Q: What is the starting design, and how does it sit on its target?

The target, a glutathione S-transferase family protein from Pseudomonadota: MASETAGERAGPAADITLYFARYSRSFTPLWLLEELGVPYRLQRLSLKRGDQKTPRYRRVNPMGKVPALVDRDTVVTENPAICLYLADRYGYGVLAPEIADARRGPYLRWMVFSTAVFEPAIYLAEPPDPVAAAGRGWGDRATVIDTLEAVLRDGPWLLGEQFTAVDVMLGSLMSIALFNRRIPDPPAGFPAYDARLRARPAYQRAAAITWPLAPRGAGP

The starting nanobody: EVQLVESGGGLVQPGGSLRLSCAASGSNGNFIVQAWYRQAPGKGRELVAGITWQDFIEYADSVKGRFTISRDNAKNTLYLQMNSLRPEDTAVYYCAFVDMFGEGDPGDEYWGQGTLVTVSS

Computed backbone of the complex, before any changes:
Amino acid sequence: MASETAGERAGPAADITLYFARYSRSFTPLWLLEELGVPYRLQRLSLKRGDQKTPRYRRVNPMGKVPALVDRDTVVTENPAICLYLADRYGYGVLAPEIADARRGPYLRWMVFSTAVFEPAIYLAEPPDPVAAAGRGWGDRATVIDTLEAVLRDGPWLLGEQFTAVDVMLGSLMSIALFNRRIPDPPAGFPAYDARLRARPAYQRAAAITWPLAPRGAGP
Amino acid sequence: EVQLVESGGGLVQPGGSLRLSCAASGSNGNFIVQAWYRQAPGKGRELVAGITWQDFIEYADSVKGRFTISRDNAKNTLYLQMNSLRPEDTAVYYCAFVDMFGEGDPGDEYWGQGTLVTVSS
């Protein structure tokens, strides 16, 4: 469904800089930019040198972390927010369901779930007792895993047939969680989903930039 | 401290085969990049073959079809099977591993000391 009037009116003049570090969660927005096919520049930071902690960088991202996105005068930090911003601005209706789409609610849910529920569940220790567990907003690990397994059973993507930015966000976390064995004996749907993600050419291009085979510094 | 030890180099006739191994010790971490590089006399270091944690593999054009990279994650060991060796493959071969500890950039790079491969007619 092409909308020439919307495209003409919104014709976004991309002026995107991604503040980025190799071997980092910067992979997520880099992958999304590759899926979108929009021009962008990379401003590489060295986390070992502390580039992210300088006053100059902290004016871009007060948290002192990568990634951060700057699009003309708009600054967006936090991976889910960056994904939402980019997909709405440059992939509306294609990589983001439209606001009126029935899938918009689940899309937002899985976007927030990725970093507020899934990531803490797989990296933080389980609470020692039910009272401590009740005080956490992300639930328990088994329930989180079961919830994801159920939605991926209906795949191939989180929203069904439409690949969207939420697959980029949650998929990035899934890929590294499986690699780091943070999900012992994962449901079969998890490696299958990961394989579908890794087969995408945009994923592969972003991975080559984020995890280059060439050495970064002086070797022997 | 992570240490990489290469082995399997040596003298071989053209057309012969060698299998290089690179064993990592001193780490319980996972490696996100594992690669073989070589440096021939008077030349710069070049990528020979590499494999990423996503199992994406790249070969230098000069070795495609003759060399095969593989790994055994249980042993933290990277391999390079080198077939149909040529005199121009003569070089010191290095392995390099990058780990994924911490958020962001300090994926530390580790290099072996190298193993010499000589292909001589």
């Amino acid at each position: 469904m092409a909308s020439e009037t919307a495209g003409e009116r919104a014709g976004p003049a991309a002026d995107i800089t991604l503040y980025f570090a190799r071997y980092s969660r910067s992979f997520t927005p880099l992958w999304l930019l590759e899926e979108l096919g929009v021009p962008y520049r990379l401003q590489r930071l060295s986390l070992k040198r502390g580039d992210q902690k300088t006053p100059r960088y902290r004016r871009v991202n007060p948290m002192g972390k990568v990634p951060a996105l700057v699009d003309r005068d708009t600054v967006v930090t936090e991976n889910p927010a960056i994904c939402l911003y980019l997909a709405d601005r440059y992939g509306y209706g294609v990589l983001a369901p439209e606001i009126a789409d029935a899938r918009r609610g689940p899309y937002l849910r899985w976007m927030v779930f990725s970093t507020a529920v899934f990531e803490p569940a797989i990296y933080l220790a389980e609470p020692p007792d039910p009272v401590a567990a009740a005080g956490r907003g992300w639930g328990d690990r088994a329930t989180v895993i079961d919830t994801l397994e159920a939605v991926l059973r209906d795949g191939p993507w989180l929203l069904g047939e439409q690949f969207t930015a939420v697959d980029v966000m949650l998929g990035s976390l899934m890929s590294i969680a499986l690699f780091n064995r943070r999900i012992p004996d994962p449901p079969a749907g998890f490696p299958a989903y990961d394989a579908r993600l890794r087969a995408r050419p945009a994923y592969q291009r972003a991975a080559a930039i984020t995890w280059p085979l060439a050495p970064r510094g002086a070797g022997p | 401290e992570v240490q990489l030890v290469e082995s399997g180099g040596g003298l071989v006739q053209p057309g012969g085969s060698l299998r290089l191994s690179c064993a990592a010790s001193g780490s319980n971490g996972n490696f996100i990049v594992q690669a073989w590089y070589r440096q021939a006399p008077g030349k710069g270091r070049e990528l020979v073959a590499g494999i990423t944690w996503q199992d994406f593999i790249e070969y230098a054009d000069s070795v495609k079809g003759r060399f095969t990279i593989s790994r055994d994650n249980a042993k933290n060991t990277l391999y390079l099977q080198m077939n149909s060796l040529r005199p121009e493959d003569t070089a010191v071969y290095y392995c390099a591993f990058v780990d994924m500890f911490g958020e962001g950039d300090p994926g530390d790079e580790y290099w072996g000391q190298g193993t010499l491969v000589t292909v001589s007619s």

A: All structures and binding effects here are computed, not measured. Numbering runs sequentially along each chain, without an antibody scheme. The binder's CDR2 lies against target helices around F179 and R198, CDR1 meets target Y23 and W211, and CDR3 reaches target K48 and R216. The framework follows the target's tail from L213 to P220. Each round builds on the template, the best design so far.

Q: What do N30S in CDR1 and M100R in CDR3 do?

A: They are predicted to be tolerated, and the template stays. The shorter S30 still touches target F179 but loses the hydrogen bond to R181. R100 gives up methionine's contact with target I176, and binder E109 loses its salt bridge to target R216, with little net effect.

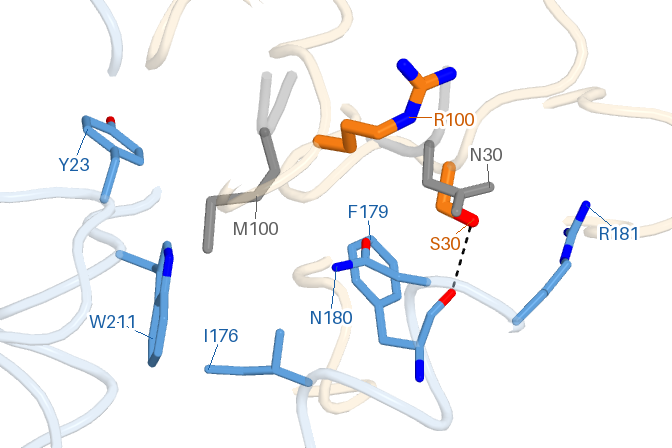
M100R and N30S near target I176, F179 and R181, with old side chains gray, new ones orange and target residues blue. Here and below, any dashes link polar atoms that lie close in one sampled model; only those that persist from model to model count as bonds in the text.

Q: How about V33W in CDR1 with I51V in CDR2?

A: The pair is predicted to be severely damaging. V33 nestles against target W211 and L213, where tryptophan may be too bulky, while I51 only grazes L213. The variant has no reliable placement, so crowding is just an inference.

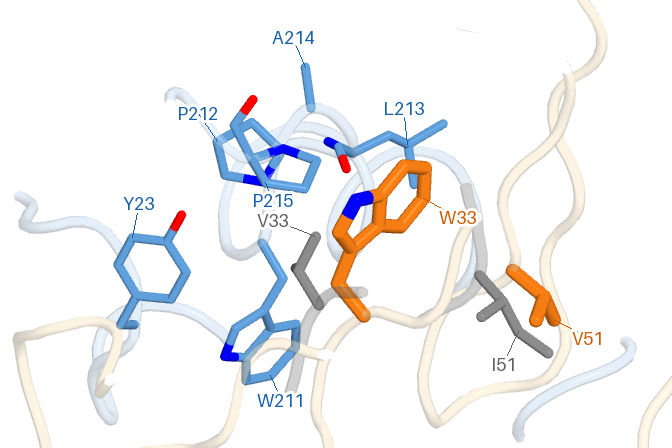
V33W and I51V near target W211 and L213.

Q: And W53F in CDR2 with E109I in CDR3?

A: This design comes out behind in the prediction. The smaller ring at 53 keeps target I176, F179 and W211 but loses S175. I109 touches target P215, yet cannot make glutamate's salt bridge to R216 or hydrogen bond to the G217 backbone. Either substitution could be responsible.

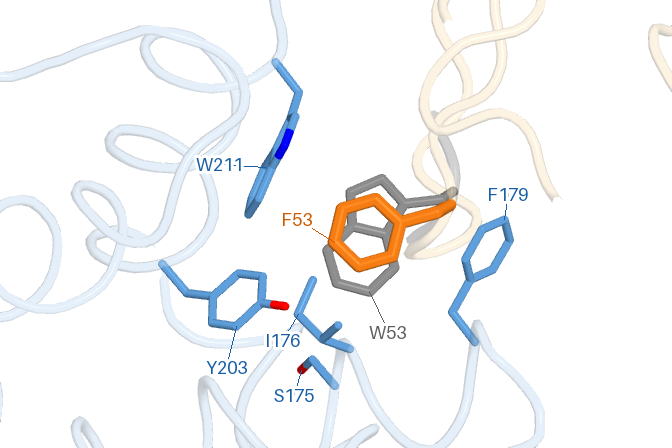
W53F among target S175, I176, F179 and W211.

Q: What happens with M100R, P106Y, G107A and E109D, all in CDR3?

A: Together they are predicted to be advantageous, and all enter the template. Y106 lays its ring against target L47 and K48, which proline only brushed. A107 trades a backbone hydrogen bond to target R216 for contact with Y23. D109 lets go of target R216 and G217, and R100 leaves target I176, which binder F101 picks up. The new packing may outweigh the lost polar bonds, though no substitution can take sole credit.

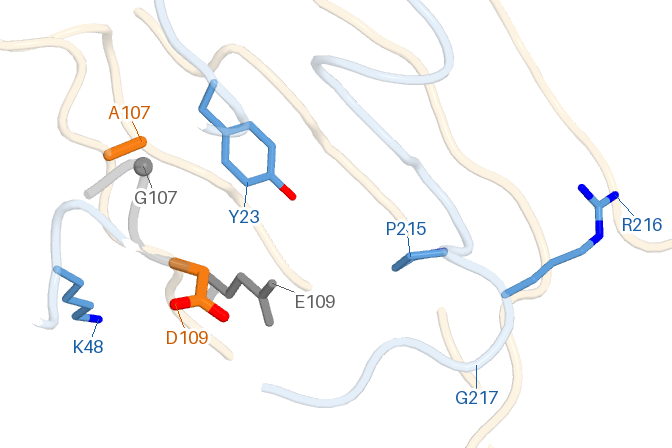
E109D and G107A near target Y23, K48 and R216.

Q: What of F56Y and E58P in CDR2, with D105E in CDR3?

A: The nanobody is far less likely to bind, by the model, and finds no dependable position. In the template, F56 rests on target R198, Y203, Q204 and A207, E58 meets target L213, and D105 skims target L47. An added hydroxyl may fit poorly at 56, or proline may distort the strand at 58.

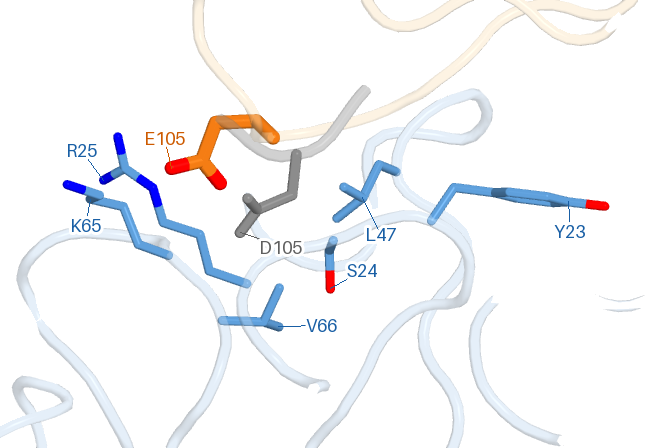
D105E near target Y23, S24 and L47.

Q: How do I32L and Q34M in CDR1 fare?

A: They come out ahead in the prediction and join the template. L32 keeps target Y23 and W211 while releasing F179. Position 34 makes no lasting target contact with either residue. The contacts don't explain the gain; leucine might fit better, or methionine might suit the nanobody's own core.

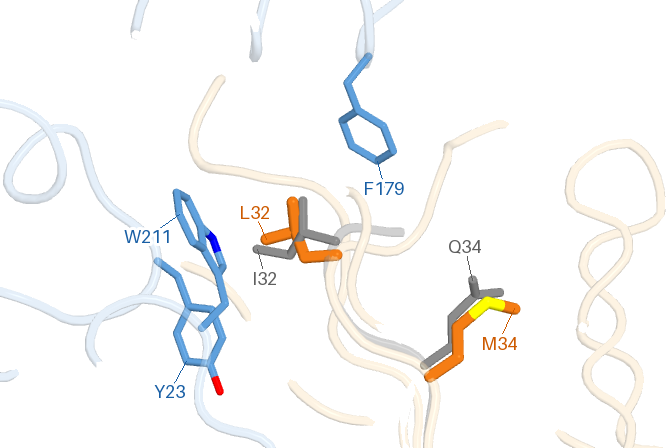
I32L and Q34M near target Y23, F179 and W211.

Q: What about V33H, E58W and E103V, one in each CDR?

A: The set is predicted to be highly damaging, and the model cannot place the variant with confidence. Larger rings replace V33, beside target W211 and L213, and E58, also beside L213. E103 hardly reaches target Y123. As with V33W, position 33 may lack room, but neither round isolates it.

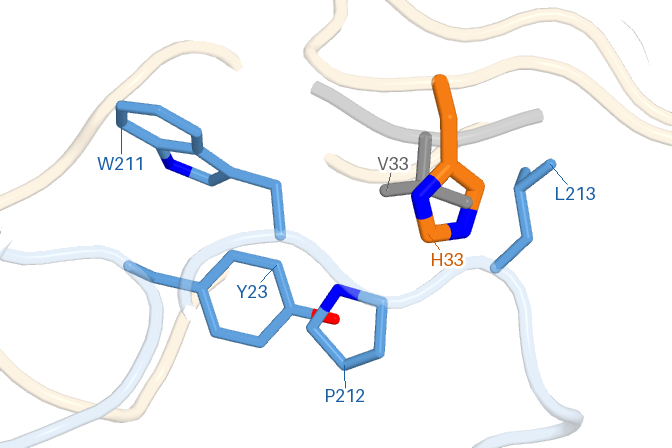
V33H near target W211 and L213.

Q: And F31R, F56M and V98A, also spread across the CDRs?

A: These come out far behind in the prediction, with no trustworthy binding arrangement. Flexible methionine replaces the flat ring lying on target Y203 and its neighbours, and alanine shortens a side chain that meets target Y23. Both could loosen the packing. F31 only brushes target F179.

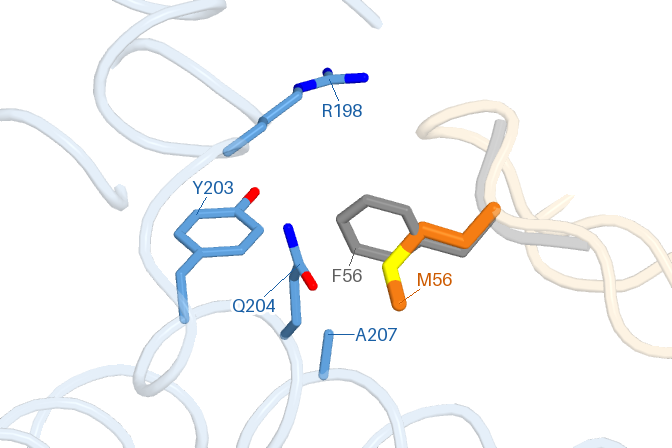
F56M near target R198, Y203, Q204 and A207, with the variant laid onto the earlier design's pose.

Q: Where do L32T, F56S, V98T and Y106G lead?

A: By the model, this variant is much less likely to bind. S56 abandons the target patch around Y203, and G106 has no ring to cover target L47 and K48. T32 swaps target Y23 for F179, while T98 keeps Y23. Binder W53 also loses target I176, and binder Q54 its hydrogen bond to R198. Removing so much nonpolar surface probably costs more than CDR3's new backbone hydrogen bond with target Y23 repays.

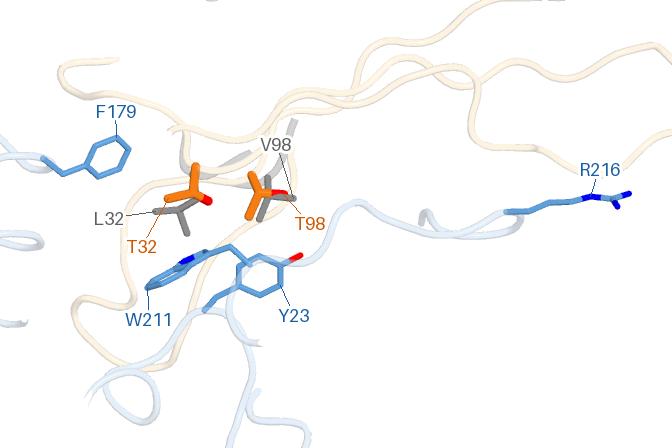
L32T and V98T near target Y23, F179 and W211.

Q: What follows from T52I and Q54W in CDR2, with R100N in CDR3?

A: They are predicted to be strongly damaging. I52 still meets target L213. W54 reaches target F179 and R198 but loses Y203, W211 and the hydrogen bond from its own backbone to R198. Binder F56 slips off R198 too, suggesting that the bulky ring shifts CDR2. N100 removes a positive charge near target R182, without rescuing the design.

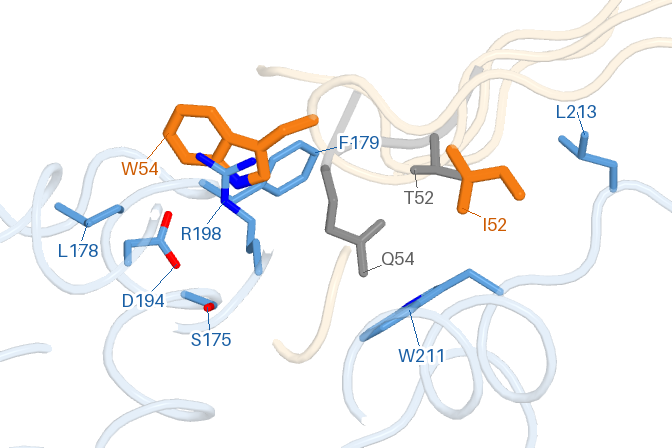
Q54W and T52I near target F179, R198, W211 and L213.

Q: How does F56N do with R100W and F101W?

A: The combination comes out well behind in the prediction. W100 gains target I176 and N180, while W101 keeps target S24 but loses Y23. Small, polar N56 leaves the patch around target Y203, as serine did, which may be the main cost.

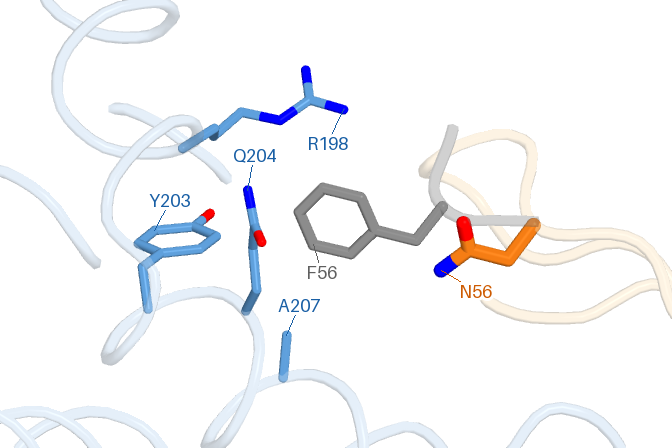
F56N near target R198, Y203, Q204 and A207.

Q: What about I51V and F56I in CDR2, with G102R and D108G in CDR3?

A: This design is less likely to bind, by the model. I56 is hydrophobic but only skims target Q204 and A207, so ring shape seems to matter. G108 loses the salt bridge to target K48, although binder D109 takes it over. V51 remains at the fringe of target L213, and R102 finds no lasting partner.

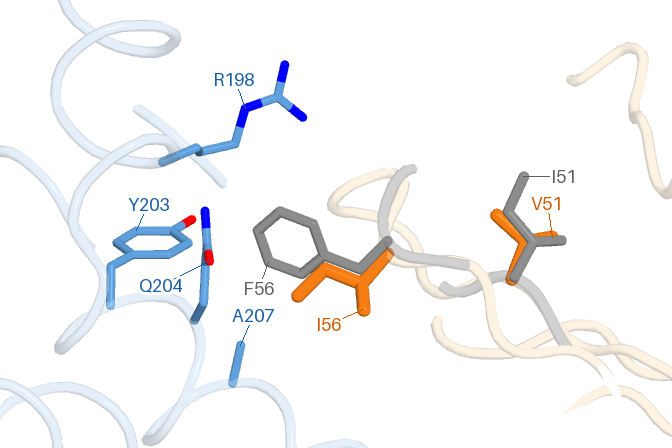
F56I and I51V near target Y203, Q204 and A207.

Q: And N30S with the CDR2 substitution I57T?

A: The prediction is essentially level, so the template is unchanged. S30 stays against target F179 but drops the hydrogen bond to its backbone, and T57 just grazes target L213. Again, asparagine's hydrogen bond at 30 looks dispensable.

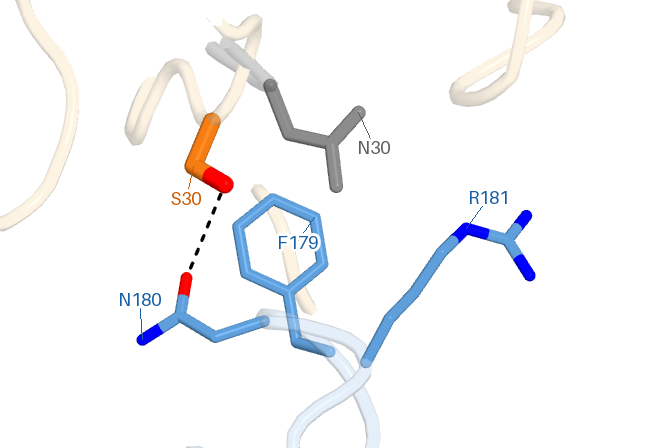
N30S near target F179, N180 and R181.

Q: What do N30S, F31I and E58K do together?

A: They are predicted to be advantageous and become the template. S30 now hydrogen-bonds to target N180 instead of F179. I31 only brushes F179, like the phenylalanine, and K58 keeps target L213 despite the reversed charge. Since the earlier N30S rounds were level, the other substitutions may contribute, but their contacts don't show how.

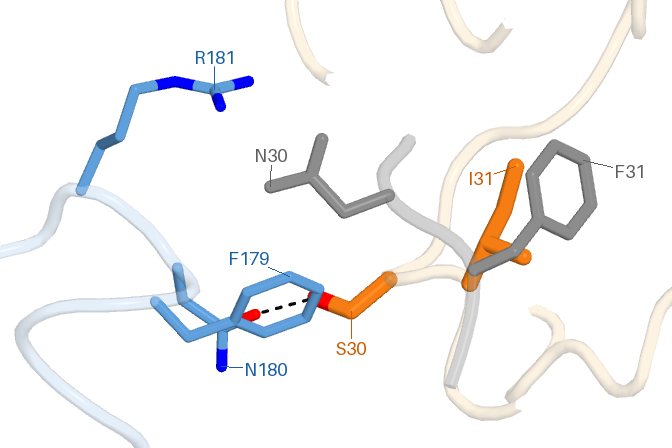
N30S and F31I near target F179, N180 and R181.

Q: Which design is best overall?

A: That template, which comes out far ahead of the start in the prediction and has a confidently modelled interface. It carries N30S, F31I, I32L, Q34M, E58K, M100R, P106Y, G107A and E109D.

Its sequence: EVQLVESGGGLVQPGGSLRLSCAASGSNGSILVMAWYRQAPGKGRELVAGITWQDFIKYADSVKGRFTISRDNAKNTLYLQMNSLRPEDTAVYYCAFVDRFGEGDYADDYWGQGTLVTVSS

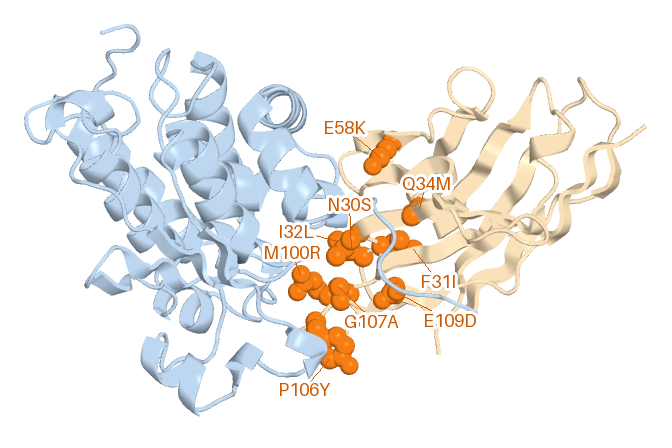
The whole final complex, with the target pale blue, the binder pale orange and side chains that differ from the start as orange spheres.

Q: What does this target want from a binder?

A: The predictions favor a close-fitting CDR2: tryptophan at 53 against target I176, F179 and W211, glutamine at 54 beside R198, and phenylalanine at 56 on Y203, Q204 and A207. They favor modest aliphatic side chains, the binder's L32, V33, V98 and A107, around target Y23 and W211. Binder Y106 and D108 supply a ring and a negative charge at target K48, while framework Y37, Y94 and W111 line the target's tail. Position 30 accepts asparagine or serine, 58 accepts glutamate or lysine, and the salt bridge to target R216 appears optional.

The predictions disfavor rings at 33, tryptophan at 54 and every replacement tried for F56. All of those came alongside other substitutions, so the repeated pattern at 56 is the firmest warning.